Student: The target is a DUF695 domain-containing protein from Flavobacterium.

Target sequence: MKNNANHFWDWFINHKNKFKNLKDLNPKEQTYYLFWLDWHLQFYFRGMEYTLIFPKFKNQKVQLIITASGNKELLQKAIDLEKTAPKLRDWKFTAVIKPQQYIDDIKIAVEKP

Starting minibinder: MPSFEEFREIVEEVLDENRDLLDPYSPEDIEVMRIALLGPPSAYAYMPRRPKRLFEEIRESVAERLIERGFL

Folding the sequences together gives this model.
């Protein structure tokens, strides 16, 4: 089974420029790349969610937040993914834990001043 | 990565291969499941709950097919 963290990151790296520039893609292309990001994340571990945060200024990093809530195994899998994340100039990768009552499905956000 | 059309074809192949598992279910329940299978996997949390175990089994087969084809 190829559902380990390195498999996810290998796929993500191959598409990182599309995700970095996601806001510049037409809505159909945005949907396509978000669909496959979701598939690869869920293949890594079911229940894993994400948020992409785009910086206000182009010279700042785009952030992929990996969100875990619920059971202990989901939390550990999110931490493992963060720890194995590649060091990329334009990207920041962060695992966060949300209380279940605050779970939302926001996929894209932009940093505000 | 496959086009949405290629992905749809994979989903339909898996459903056809597993038609025996579908026999106990109404056409309406199967159609709800088909729609859920064609959407992002995380959307499962928002579908009607009726064929939950069937949906999970079929989705695992879709994942296996995607792996075989090099798409996962």
């Amino acid at each position: 089974m190829k559902n380990n963290a390195n498999h996810f990151w290998d796929w993500f790296i191959n598409h990182k420029n599309k995700f970095k520039n996601l806001k510049d893609l037409n809505p159909k292309e945005q949907t396509y790349y978000l669909f496959w990001l979701d598939w690869h994340l869920q293949f890594y571990f079911r229940g894993m969610e994400y948020t992409l945060i785009f910086p206000k200024f182009k010279n700042q990093k785009v952030q992929l937040i990996i969100t875990a809530s619920g059971n202990k195994e989901l939390l550990q899998k999110a931490i493992d993914l963060e720890k194995t994340a590649p060091k990329l100039r334009d990207w920041k990768f962060t695992a966060v834990i949300k209380p279940q009552q605050y779970i939302d499905d926001i996929k894209i956000a932009v940093e505000k001043p | 990565m496959p086009s949405f059309e290629e992905f749809r074809e994979i989903v339909e192949e898996v459903l056809d291969e597993n038609r025996d598992l579908l026999d106990p279910y109404s056409p309406e329940d199967i159609e709800v499941m088909r729609i859920a299978l064609l959407g992002p996997p995380s959307a499962y949390a928002y579908m009607p709950r009726r064929p939950k175990r069937l949906f999970e089994e079929i989705r695992e087969s879709v994942a296996e097919r995607l792996i075989e084809r090099g798409f996962l």

Tutor: All the structures and binding effects we discuss are computed predictions, not measurements.

Student: What does leucine in place of the binder's Phe4 do?

Tutor: It scores level with the start, which remains the running best. In the first helix, phenylalanine lies against the target's Thr31, Tyr32 and Phe35. Leucine keeps the aromatic partners, so a ring seems unnecessary.

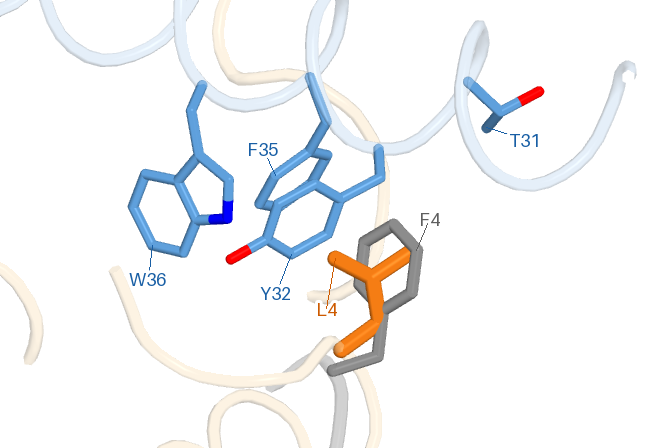
Leucine in place of Phe4 near Thr31, Tyr32, Phe35 and Trp36, with old side chains gray, new ones orange and target residues blue. In every panel, a dashed line is a polar contact in that particular model; a bond that most other predictions lack is treated as absent in the text.

Student: And glutamine in place of Pro41?

Tutor: That is predicted to weaken binding greatly, leaving no reliable pose. This third-helix proline nestles against the target's Asp38, Trp39 and Gln42, and a flexible, polar side chain probably cannot reproduce its compact fit.

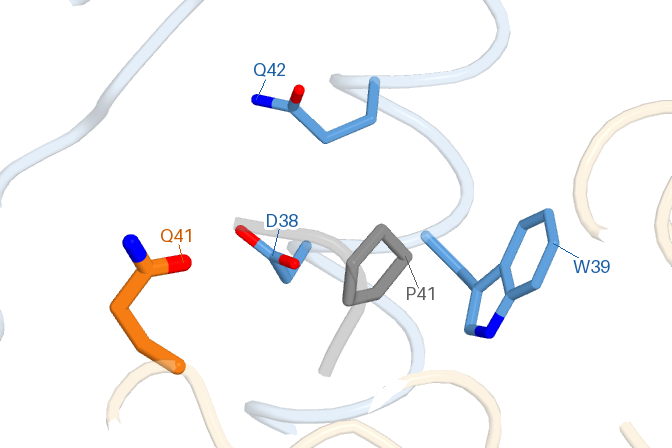
Glutamine in place of Pro41, overlaid on the earlier pose beside Asp38, Trp39 and Gln42.

Student: In the fourth helix, what about arginine in place of Glu56 and methionine in place of Leu66?

Tutor: The pair scores far below the running best. A salt bridge to the target's Arg46 gives way to neighboring positive charges, while methionine keeps the target's Trp36 but loses Trp39. Either change could be responsible.

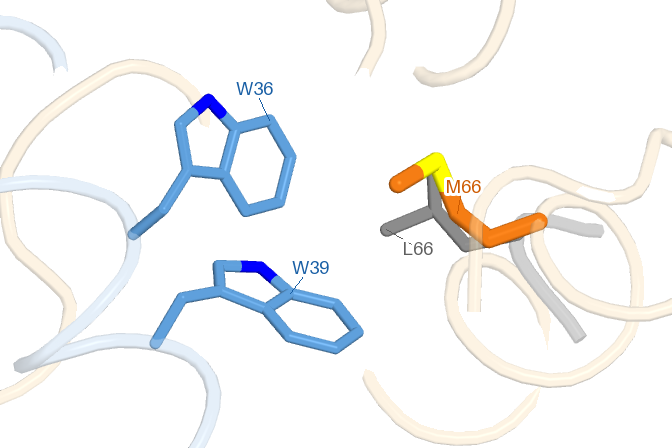
Methionine in place of Leu66, with Trp36 and Trp39.

Student: Tyrosine in place of Ala63?

Tutor: It comes out far behind in the prediction, without a dependable pose. Alanine sits against the target's Trp39, where a large ring probably lacks room.

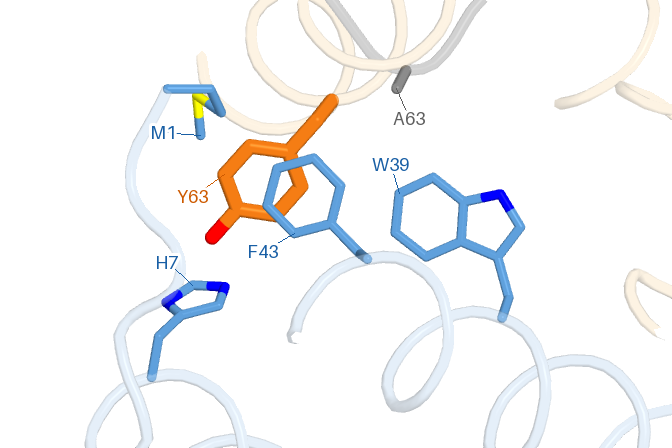
Tyrosine in place of Ala63, with the target's Met1, His7, Trp39 and Phe43.

Student: Suppose we put glutamine in place of Leu66 and valine in place of Ile67.

Tutor: This is expected to be a much weaker binder, and its placement is uncertain. Leucine covered the target's Trp36 and Trp39, and isoleucine its Phe43. Making one polar and shortening the other may undermine that hydrophobic packing.

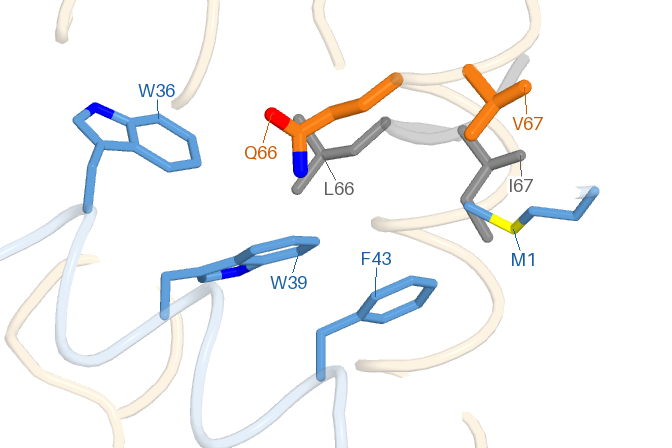
Glutamine in place of Leu66 and valine in place of Ile67, with the target's Met1, Trp36, Trp39 and Phe43.

Student: How does valine in place of Ala63 fare?

Tutor: Predicted binding hardly changes, so alanine stays. Valine retains the target's Trp39 and also reaches Phe43. The site apparently accepts a little extra bulk, though not tyrosine's.

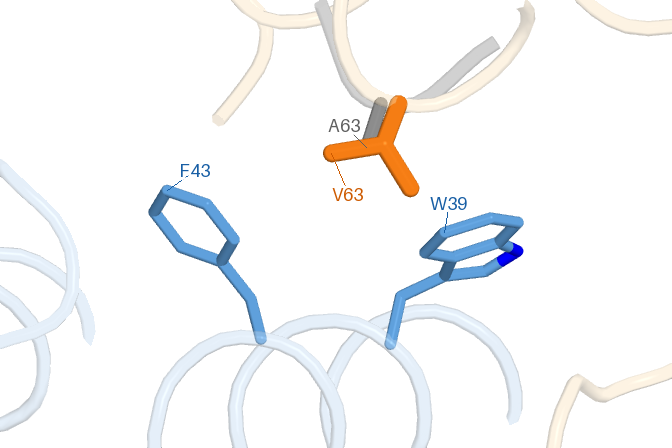
Valine in place of Ala63, with Trp39 and Phe43.

Student: What about asparagine in place of Glu56 and phenylalanine in place of Arg59?

Tutor: Together they are predicted to strengthen binding, giving a new running best. Asparagine replaces the salt bridge to the target's Arg46 with a hydrogen bond. The binder's Arg59 held a like charge beside that same arginine, whereas phenylalanine rests against the target's Trp39, Gln42, Phe43 and Arg46. Less repulsion and broader packing plausibly help, but neither mutation is tested alone.

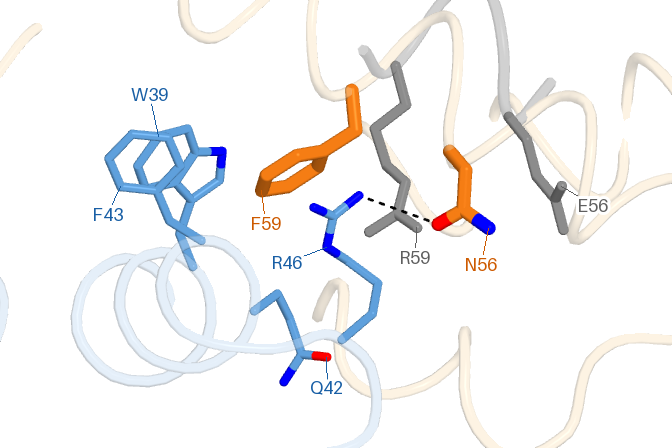
Asparagine in place of Glu56 and phenylalanine in place of Arg59, with Trp39, Gln42, Phe43 and Arg46.

Student: Building on that, methionine in place of Phe7?

Tutor: It ties with the running best and is not kept. Like phenylalanine, it touches the target's Phe35 and Trp36, and it adds Trp39. A flexible hydrophobic chain seems to serve equally well.

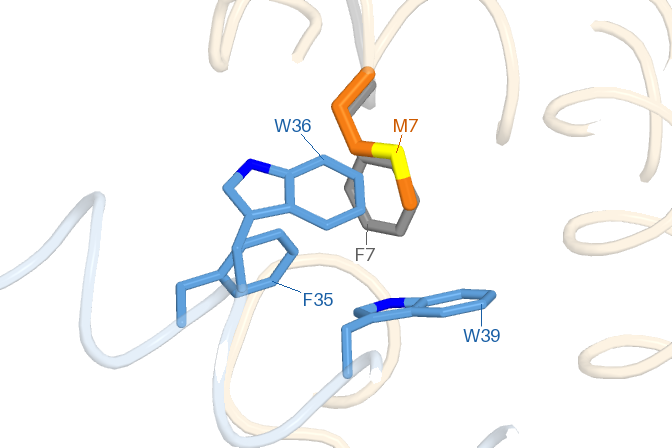
Methionine in place of Phe7, with Phe35, Trp36 and Trp39.

Student: And leucine in place of Phe4, on this background?

Tutor: It comes out ahead in the prediction and becomes the running best. Leucine keeps the target's Thr31, Tyr32 and Phe35 and adds Trp36. Nearby, the binder's Pro2 gains a backbone hydrogen bond to Trp36, and its Glu5 pairs with the target's Lys28, although its Met1 loses some aromatic contacts. This mutation was neutral earlier, so its value seems to depend on the rest of the binder.

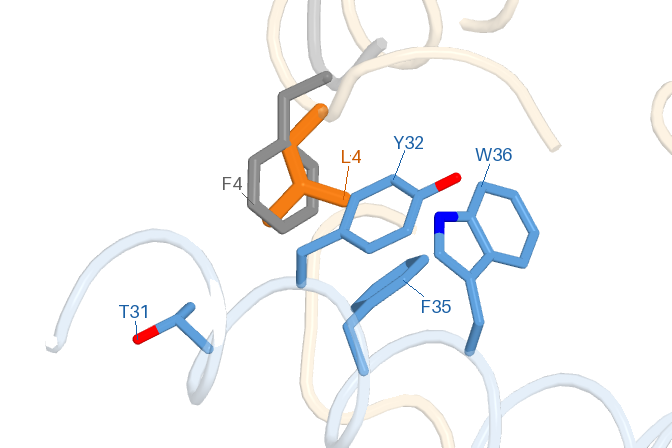
Leucine in place of Phe4, with Thr31, Tyr32, Phe35 and Trp36.

Student: What happens with arginine in place of Pro2 and glutamate in place of Ser42?

Tutor: The design scores far below the running best, with no convincing pose. Proline lay against the target's Trp36, and serine hydrogen-bonded to its Asp38. Glutamate may repel that aspartate, but losing proline could matter too.

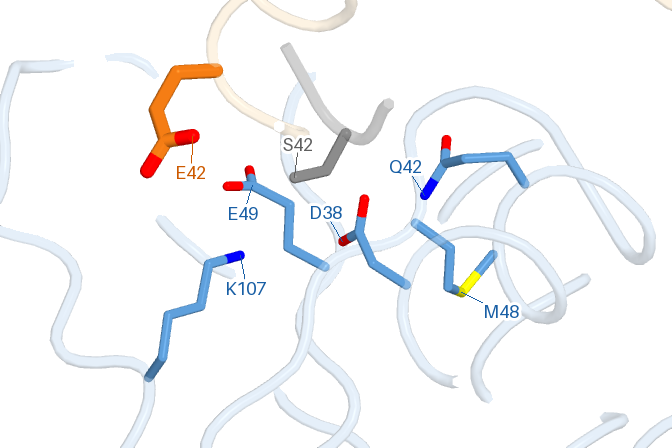
Glutamate in place of Ser42, overlaid on the earlier pose near Asp38, Gln42, Met48, Glu49 and Lys107.

Student: Serine in place of Ala45 and glycine in place of Tyr46?

Tutor: The prediction is about even, and neither is adopted. Serine, like alanine, only grazes the target. Glycine gives up tyrosine's hydrogen bond and packing with the target's Glu49, suggesting these are dispensable.

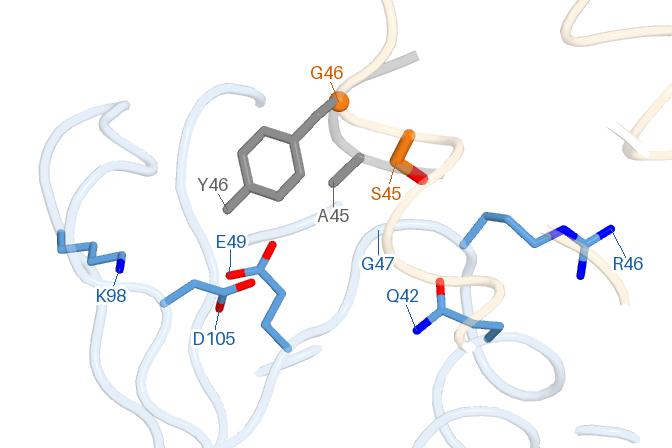
Serine in place of Ala45 and glycine in place of Tyr46, with the target's Gln42, Arg46, Gly47, Glu49, Lys98 and Asp105.

Student: Glycine in place of Leu38, with valine in place of Ala45?

Tutor: That is expected to be a far weaker binder. The pose shifts, and its N-terminal end loses contacts. Neither original residue touched the target much, so direct contacts explain little. Glycine might destabilize the binder's second helix.

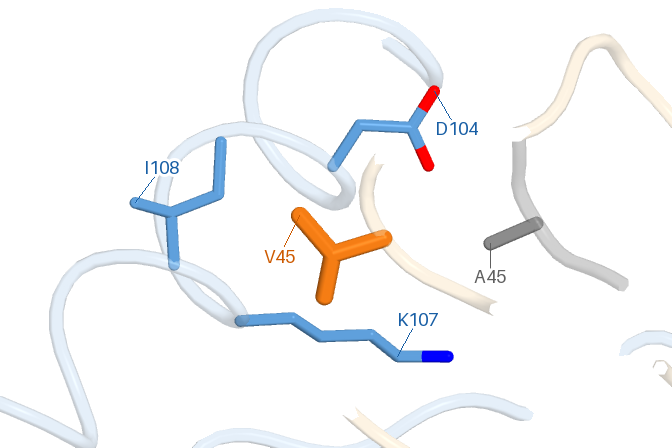
Valine in place of Ala45 near Asp104, Lys107 and Ile108, with the old binder overlaid on the new pose.

Student: What does this round show for aspartate in place of Tyr44?

Tutor: It is predicted to weaken binding sharply. Tyrosine lay across the target's Arg46 and Gly47, while aspartate finds no lasting partner, and the binder's Pro41 loses the target's Trp39. The ring's broad surface seems more useful than a negative charge.

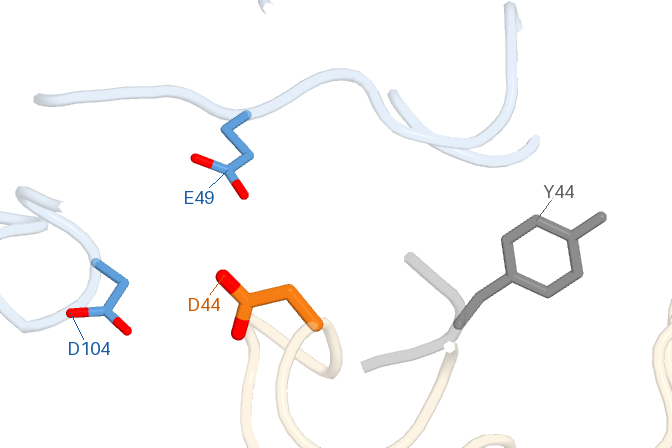
Aspartate in place of Tyr44 near Glu49 and Asp104, with the old binder overlaid on the new pose.

Student: Glutamine in place of Glu5?

Tutor: It scores about the same, and glutamate stays. The salt bridge to the target's Lys28 disappears, so it probably contributes little.

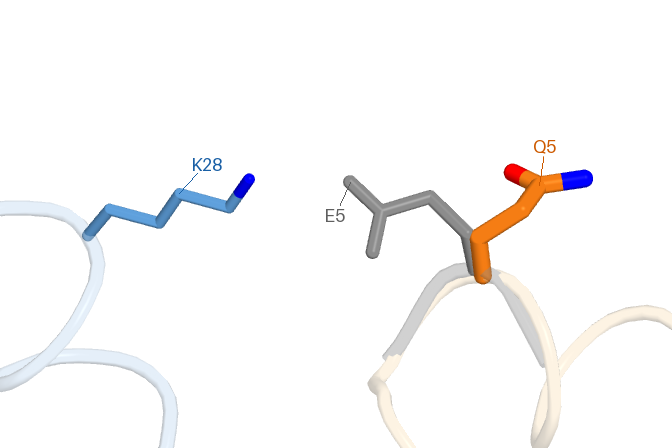
Glutamine in place of Glu5, with Lys28.

Student: Arginine in place of the binder's Tyr46?

Tutor: Again the prediction barely moves, and tyrosine stays. Arginine turns the hydrogen bond with the target's Glu49 into a salt bridge and touches its Ile103. Since glycine was also tolerated, this position looks permissive.

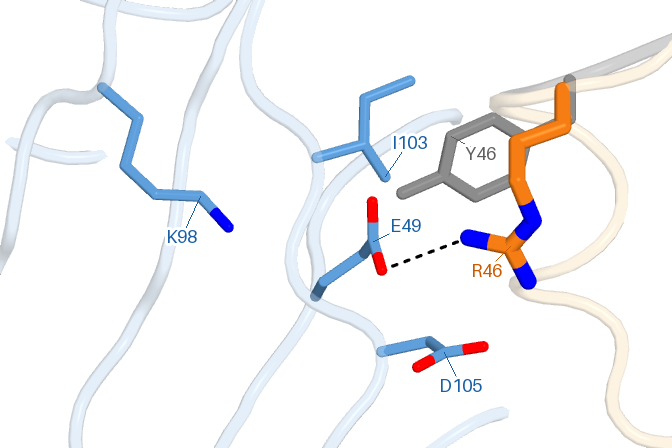
Arginine in place of Tyr46, with Glu49, Lys98, Ile103 and Asp105.

Student: Methionine in place of Leu38 and arginine in place of Ser42?

Tutor: They come out behind in the prediction. Methionine, like leucine, just brushes the target's Phe35. Arginine keeps the backbone hydrogen bond to the target's Asp38 and forms a salt bridge there, but the binder's Leu4 and Glu5 lose contacts. Its bulk may disturb the fit, though methionine could share responsibility.

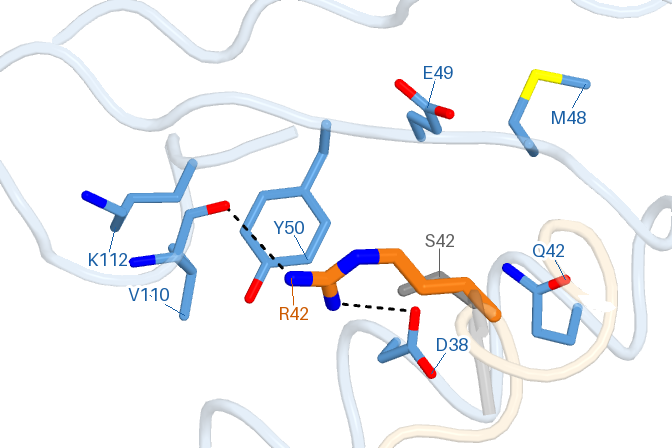
Arginine in place of Ser42, with the target's Asp38, Gln42, Met48, Glu49, Tyr50, Val110 and Lys112.

Student: Alanine in place of Leu66 and phenylalanine in place of Leu72?

Tutor: These score far below the running best. Alanine loses the target's Trp36 and Trp39, even as the terminal phenylalanine extends from Trp39 to Trp36 and His40. Every replacement of Leu66 has accompanied a large predicted drop, which suggests it matters, although each came with another mutation.

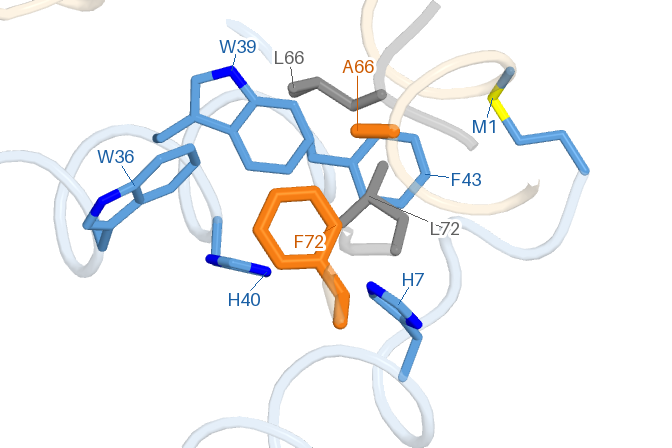
Alanine in place of Leu66 and phenylalanine in place of Leu72, with the target's Met1, His7, Trp36, Trp39, His40 and Phe43.

Student: And phenylalanine in place of the binder's Met1?

Tutor: It is predicted to weaken binding. The ring keeps methionine's contacts with the target's Tyr32, Trp36 and His40 and adds Trp11 and Trp39, so the contacts do not explain the decline.

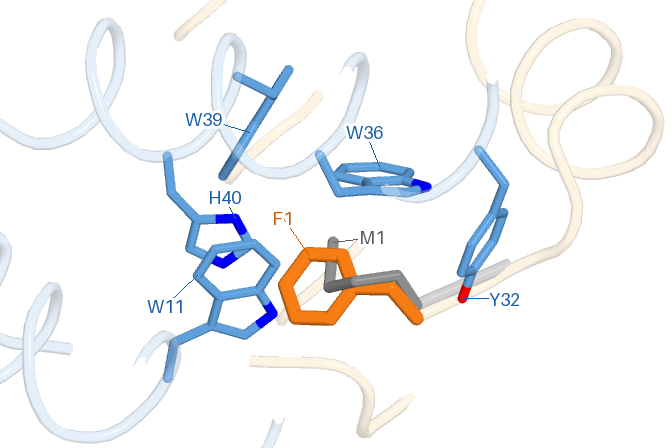
Phenylalanine in place of the binder's Met1, with Trp11, Tyr32, Trp36, Trp39 and His40.

Student: Which design is best overall?

Tutor: The one carrying leucine in place of Phe4, asparagine in place of Glu56 and phenylalanine in place of Arg59. It is expected to be a much stronger binder than the start, and its interface is confidently modelled.

Final sequence: MPSLEEFREIVEEVLDENRDLLDPYSPEDIEVMRIALLGPPSAYAYMPRRPKRLFNEIFESVAERLIERGFL

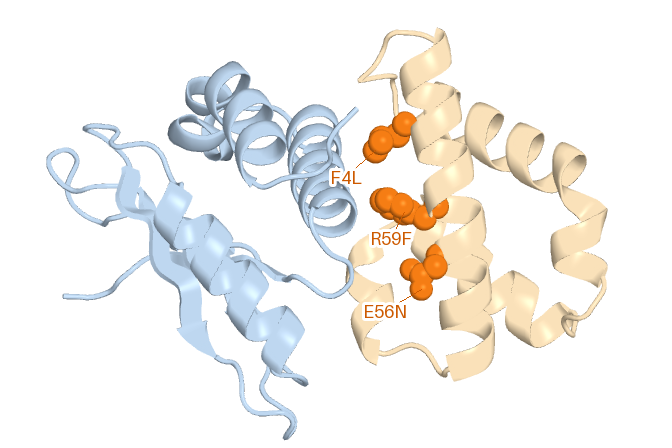
The whole final complex, with the target pale blue, the binder pale orange and side chains that differ from the start as orange spheres.

Student: So what does this target want from a binder?

Tutor: The predictions favor hydrophobic cover for its aromatic stretch of Tyr32, Phe35, Trp36, Trp39 and Phe43. On the binder, that means leucine at 4, phenylalanine or methionine at 7, proline at 41, phenylalanine at 59, a small residue at 63 and probably leucine at 66. They also favor keeping Met1, Tyr44 against the target's Arg46 and Gly47, Asn56 hydrogen-bonding to that arginine, and probably the small Ser42 beside the target's Asp38. Binder positions 5 and 46 look tolerant.

They disfavor a large ring at 63, glutamine at 41 and aspartate at 44. With less certainty, since those mutations came in pairs, they advise against positive charge facing the target's Arg46, long charged side chains at 42 and glycine at 38.